# Fitting a minibinder to an anti-sigma factor antagonist

The site on this Gemmatimonadota anti-sigma factor antagonist mixes nonpolar helical surface with exposed backbone and positively charged side chains. A binder has to cover the nonpolar part without stranding polar groups that would otherwise pair with water.

Target sequence: MGGTGVITHRPAERTMDLNVNWSRNGEVLIARPEGRIYSSNYLDWQSALEAGIGRDDKALLVDFTQVPYLSSAGLRVLLTIAKQFTEPGRAFAICQLPRTVRKVLAASGFDRVVTVYESEAEAVAAIAGGEAADA

Starting 88-residue minibinder: MKKKKKMSKKEFKEFIKRLENLKKKFDEFIEEAEELSEEEKEEIIEEFEGFIDLQIAIVEFFDGKYAEELLKKAKKKRKRIREYRKKQ

Backbone model:
Amino acid sequence: MGGTGVITHRPAERTMDLNVNWSRNGEVLIARPEGRIYSSNYLDWQSALEAGIGRDDKALLVDFTQVPYLSSAGLRVLLTIAKQFTEPGRAFAICQLPRTVRKVLAASGFDRVVTVYESEAEAVAAIAGGEAADA
Amino acid sequence: MKKKKKMSKKEFKEFIKRLENLKKKFDEFIEEAEELSEEEKEEIIEEFEGFIDLQIAIVEFFDGKYAEELLKKAKKKRKRIREYRKKQ
């Protein structure tokens, strides 16, 4: 809770653009969102992620390097997506979290159900090696 | 086929502690709220509500008696936050 931005006043939401850049590294689909994820745009966030995930994609990694702010609603979207990857042979993980988001994950227990890596390289190596977390 | 992980006693104790921490912070907020503008209060309440919603969604990844008990406790706390918000 203390790391959720309780003290910080949110800036005006004049620009609502949220972009997701996609790539693949082997069998791992990588989403690289860019922008701020608020309570006001979480449906756009969910839609952008779902649009990029194909039926044949077994593993998804979300890299938050270019996401300076991620609301609790935005984190809940990740849980919704994670549920799609709970079958055997599928994997879901996230990486490159800002420090403030990491505090929210620990305080909420989010990291007990979603695997978090420090980097894309670390995550891809783990997923390719069959060490992806089972939820 | 969706397979939920059964919540262990250790995990239950960890989540109870998280819920207790949230309650403590919310109680502290209520005691200090008179010093805040209406806009600041609404922003903070929204964050508390978003956070408990997140905790509930996380607990829903688990199955078993511990998870059921924890979910009941978390929803009671969410109700308290929502009722406080309505009175502001």

All structures and binding effects here are evaluated by computer, with nothing measured.

At the start, the binder's second helix lays F51, L54, A57, I58 and F61 across the target's helices, while E14, F15 and R18 on its first helix meet target residues 106–112. Every edit is to the binder, and the starting design is the first running best.

## Design 1

Against the running best, E43D/F61Y likely ties on binding. F61, on helix 2, lies against target L79, A82, K83 and V113. Tyrosine keeps K83 and V113, gives up A82 and hydrogen-bonds to the L79 backbone, while D43 newly reaches target R10. The extra polar contact may only repay lost packing, and neither edit is kept.

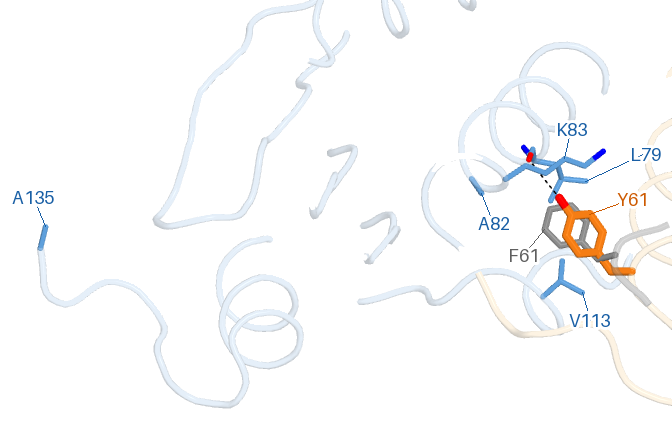
F61Y near target L79, A82, K83 and V113, with the old side chain gray, the new one orange and target residues blue. Dashes in these pictures mark polar contacts in a single prediction; some don't hold up in repeat predictions, and the text doesn't count them.

## Design 2

K5L/E47L vs. the running best: a large predicted binding advantage to the running best. L47, on helix 2, loses the glutamate's contact with target V6. In the binder's opening loop, L5 gains target R112 and V113, but binder E14 loses its salt bridge to R112 and F15 leaves target G109 and R112. The loop may be displacing helix 1.

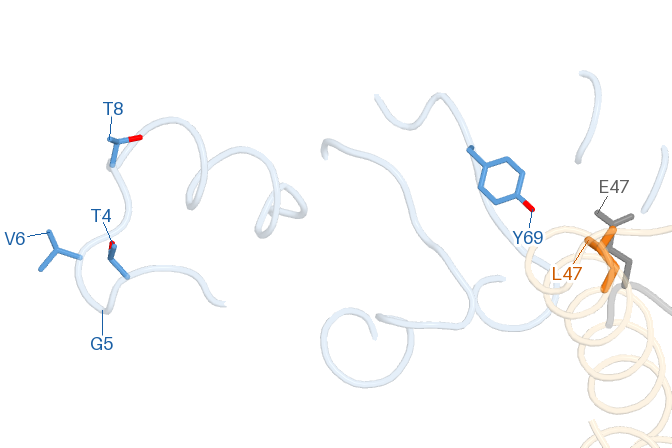
E47L beside target T4, G5, V6, T8 and Y69.

## Design 3

Within the binder, the E14L/Q55E change sharply decreases predicted affinity. Leucine cannot form E14's salt bridge and only grazes target R112, which binder F15 also leaves. E55 still rests on target S108, though a charge there may be costly to shield from water. The broken salt bridge, shared with design 2, is a plausible cause.

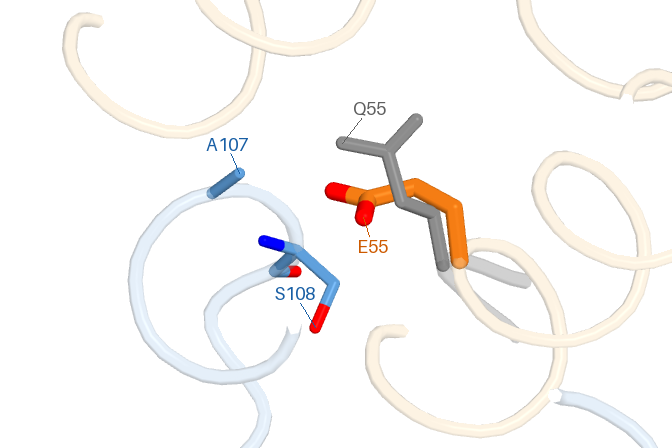
Q55E beside target A107 and S108.

## Design 4

Note: M1S/I58V is expected to strengthen the complex. V58, on helix 2, keeps target G109, F110 and V113 but releases S108. The N-terminal edit removes a faint contact with target E87, and binder E47 gains a hydrogen bond to target S72. A shorter branched side chain may seat the helix better, though neither edit is isolated. This becomes the running best.

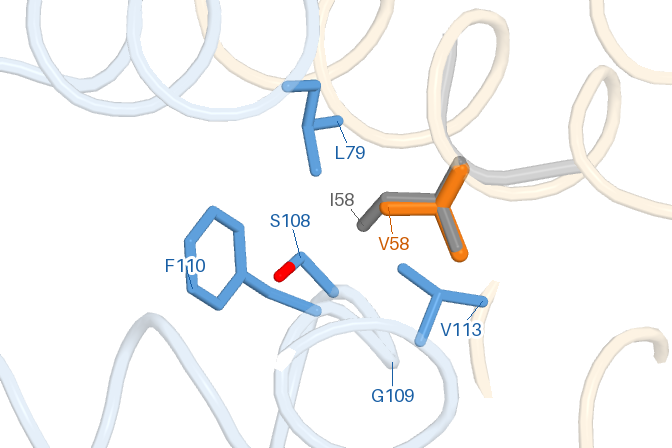
I58V among target L79, S108, G109, F110 and V113.

## Design 5

Against the running best, F15T/A57V/F61M likely loses heavily on binding. No reliable bound arrangement emerges, so only the old contacts can guide us. The edits remove the rings covering target G109 and the L79/V113 patch, and add bulk against target R76. Any of these could upset the fit.

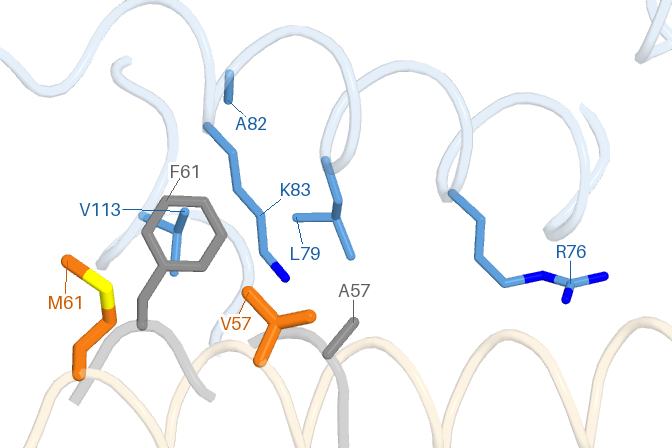
F61M and A57V near target R76, L79, A82, K83 and V113.

## Design 6

E47D/V58F/F61A vs. the running best: predicted binding strongly favors the running best. The variant's placement is uncertain. Phenylalanine may overfill the space by target G109 and F110, alanine cannot cover what F61 did, and aspartate shortens the side chain that reached target S72.

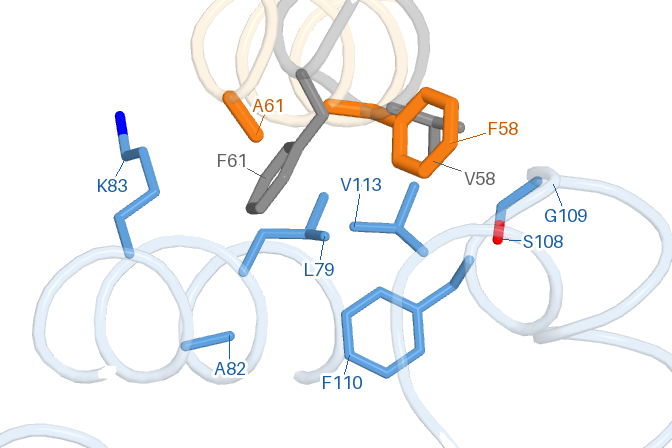
V58F and F61A near target L79, K83, G109, F110 and V113.

## Design 7

The A57F/F61D change greatly decreases modelled affinity, leaving no trustworthy complex to inspect. A large ring replaces the methyl facing target R76, and a carboxylate replaces the ring over target L79 and V113. Crowding and burial of charge are both plausible costs.

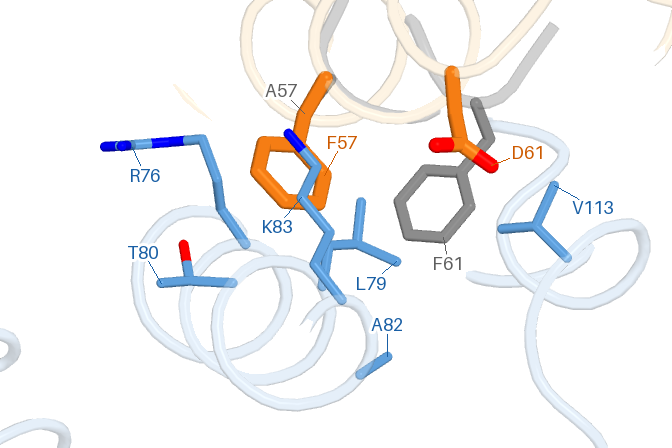
F61D and A57F near target R76, L79, K83 and V113, with the variant laid onto the earlier design's pose.

## Design 8

E46I/L54F/Q55F is expected to weaken the complex severely. Where the variant would sit is unclear. L54 fits among target S72, L75, R76 and S108, and Q55 also meets S108, so adjacent rings may crowd this spot. I46 also removes an acid beside target S39.

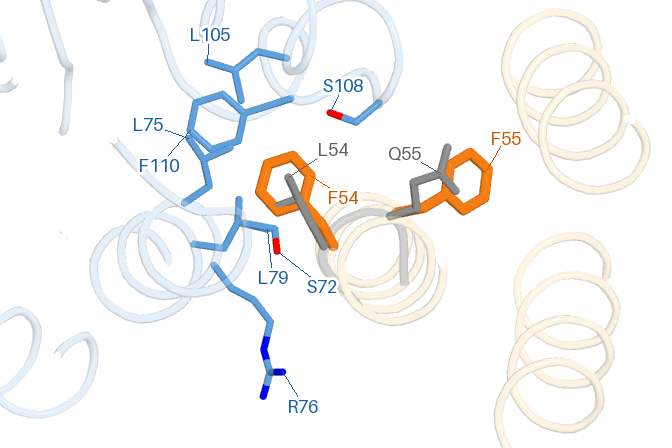
L54F and Q55F near target S72, L75, R76 and S108.

## Design 9

Against the running best, G50L/F51I/V58F likely loses on binding by a wide margin. Its docking is unresolved. The edits add bulk near target S72, remove the ring on target V104, A107 and S108, and again enlarge position 58. Both V58F designs fare badly, which suggests limited room without proving it.

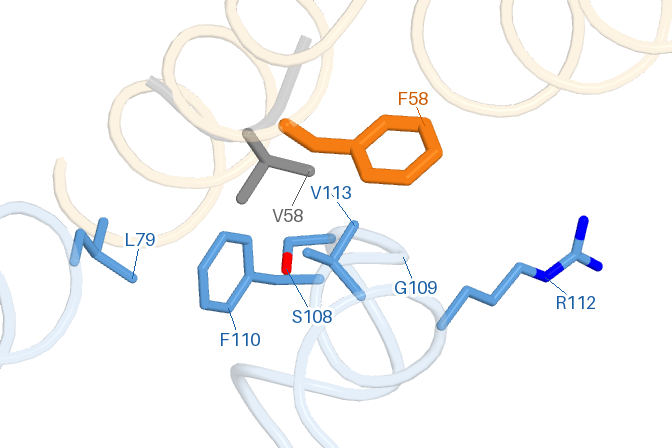
V58F near target L79, G109, F110 and V113.

## Design 10

E47D/A57E vs. the running best: a large computed binding advantage to the running best. No dependable pose results. D47 may fall short of target S72. Glutamate at 57 might seem a natural partner for target R76, but alanine already touches that residue, perhaps leaving no room for a longer side chain.

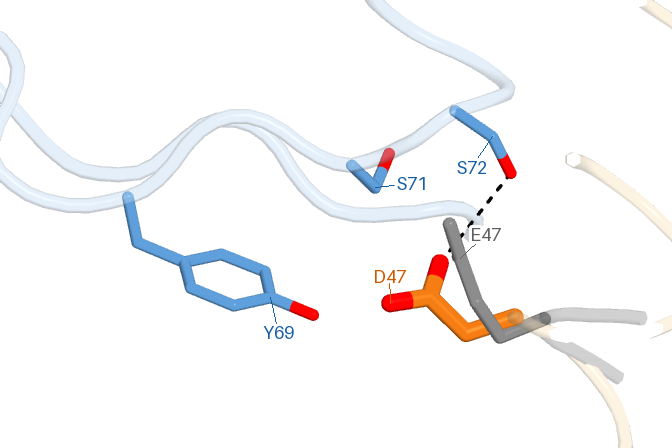
E47D near target Y69, S71 and S72.

## Design 11

The F15V/E47D/F62L change sharply lowers predicted affinity, and the binder cannot be placed with confidence. Besides shortening the acid at 47, it removes the rings on target G109 and V113. Smaller aliphatic side chains may cover these surfaces poorly.

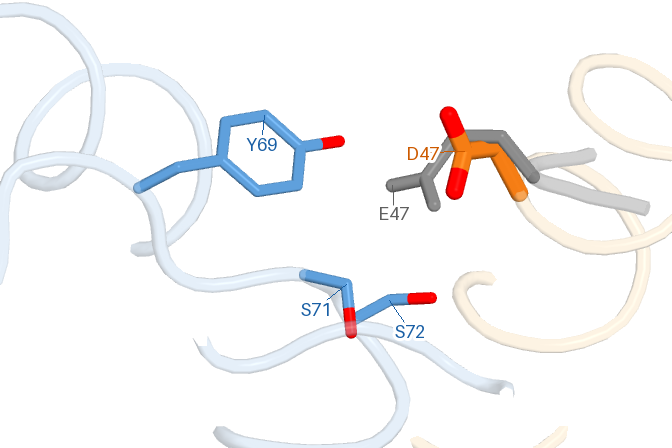
E47D beside target Y69, S71 and S72.

## Design 12

Note: K3E/E47D/G50A is expected to leave binding about unchanged. D47 trades its predecessor's hydrogen bond to target S72 for contact with target I7 and a salt bridge to R10. A50 brushes target S72 and A73, and E3 brushes target T86. E47D can evidently be accommodated, shifting suspicion to its companions in designs 6, 10 and 11. The running best remains design 4.

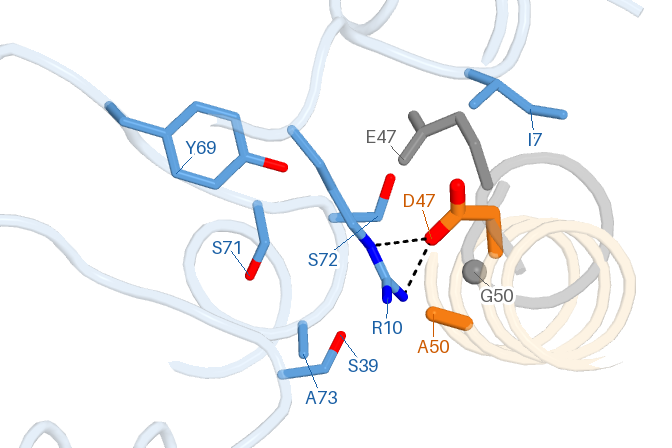
E47D and G50A near target I7, R10, S39, S72 and A73.

## Design 13

Against the running best, K3P/E46Q/F62K likely loses on binding. P3 makes no lasting contact, Q46 loosens from target S39, and binder F15 shifts from target G109 to S108. K62, just past helix 2, scarcely reaches target V113. A flexible cation is probably a poor substitute for a ring on that valine.

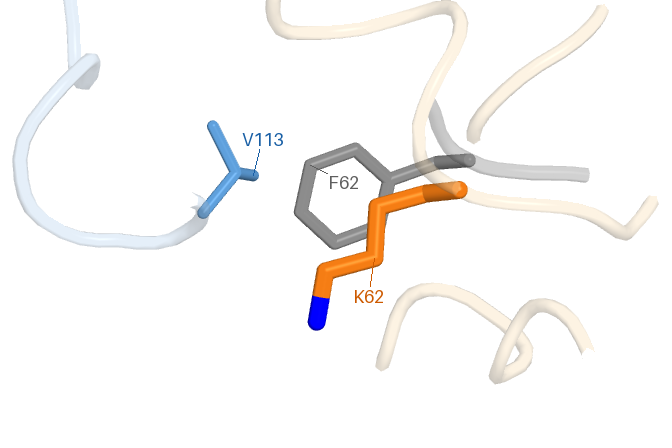
F62K beside target V113.

## Design 14

F51M/F61Y vs. the running best: predicted binding advantage to the running best. M51 keeps target V104 and S108 but loses A107. Y61 hydrogen-bonds to the backbone of target L79 and K83 and gives up A82. Since F61Y was part of a tie in design 1, the missing ring at 51 is the likelier cost.

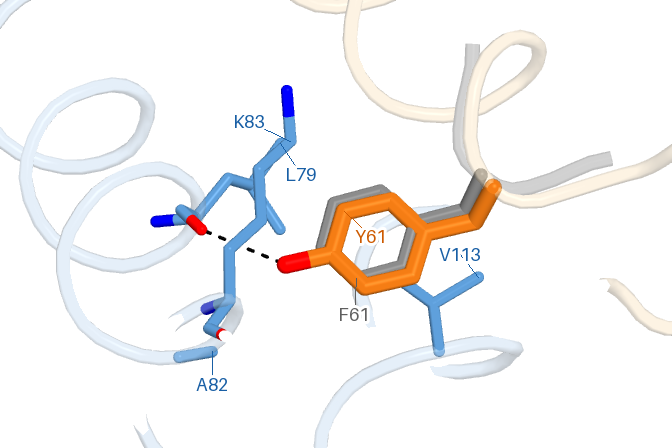
F61Y among target L79, A82, K83 and V113.

## Design 15

Within the binder, the K2P/K25E/G50D change increases predicted affinity. On helix 1, K25 had no stable partner, whereas E25 hydrogen-bonds to target T4 and rests against V6. G50 only skimmed target S72, whereas D50 hydrogen-bonds to target S39 and meets A73. P2 lightly touches target T86.

Binder F48 also gains target V6, while binder S1 and E47 bond to the backbone of target R90 and T8 respectively, with E47 releasing S72. Acids accepting hydrogen bonds from rim hydroxyls plausibly help, though no edit can be credited alone. This becomes the running best.

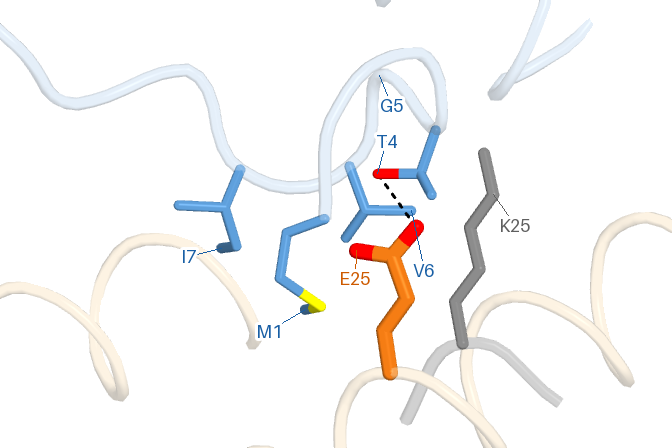
K25E beside target M1, T4, G5, V6 and I7.

## Design 16

F51Y/F61M is expected to weaken the complex. Y51 adds target I7 and hydrogen-bonds to the A107 backbone, but M61 loses target L79 and A82. Binder S1, E47 and F48 also lose their recent gains. New hydrogen bonds, including some from binder R18 and E25, apparently do not make up for these losses.

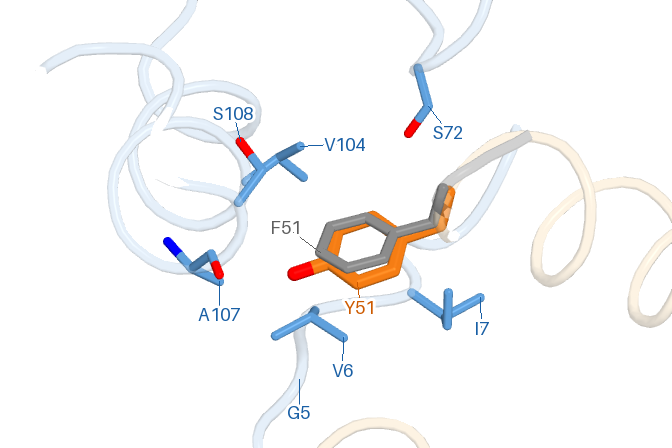
F51Y among target V6, I7, V104, A107 and S108.

## Design 17

Against the running best, S1M/D53L/Q55L likely ties on binding. L53 lies against target R76 as aspartate did. M1 and L55 forfeit hydrogen bonds to the backbone of target R90 and A107 respectively, and binder E60 loses its salt bridge to target K83. The contacts do not explain why this costs so little, and the edits are not kept.

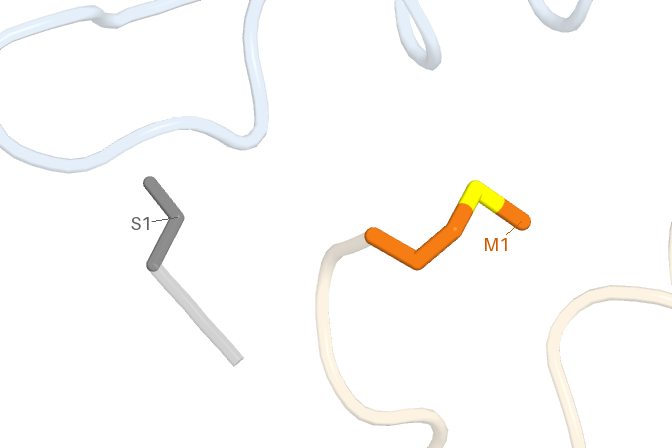
S1M, with the old binder laid onto the new pose and no target residue close enough to be drawn.

## What this target wants

The overall best is design 15, which carries M1S/K2P/K25E/G50D/I58V. It has a confidently modelled interface and is predicted to bind better than the start.

Final sequence: SPKKKKMSKKEFKEFIKRLENLKKEFDEFIEEAEELSEEEKEEIIEEFEDFIDLQIAVVEFFDGKYAEELLKKAKKKRKRIREYRKKQ

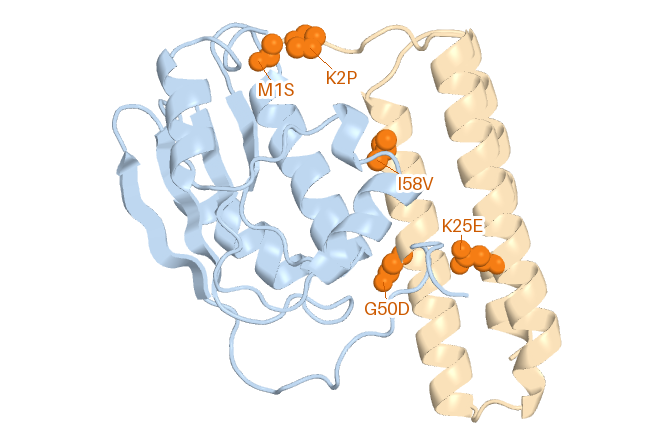
The whole final complex, with the target pale blue, the binder pale orange and side chains that differ from the start as orange spheres.

Because the edits come in groups, preferences at single positions are inferences. The predictions favor a closely fitted nonpolar face on binder helix 2: F51 over target V104 and A107, L54 by target L75, a small A57 against target R76, a compact V58 by target G109 and F110, and F61 across target L79, A82 and V113. The rings of binder F15 and F62 complete the cover on target G109 and V113.

Around that core, the predictions favor acidic binder side chains with specific partners: E14 with target R112, E46 with target R10, E25 with target T4 and D50 with target S39. Binder position 47 accommodates either acid, and 53 and 55 can take leucine. The changes to avoid are extra bulk at 54, 57 or 58, charge within the nonpolar face, loss of the aromatic rings, and anything that pulls binder E14 away from target R112.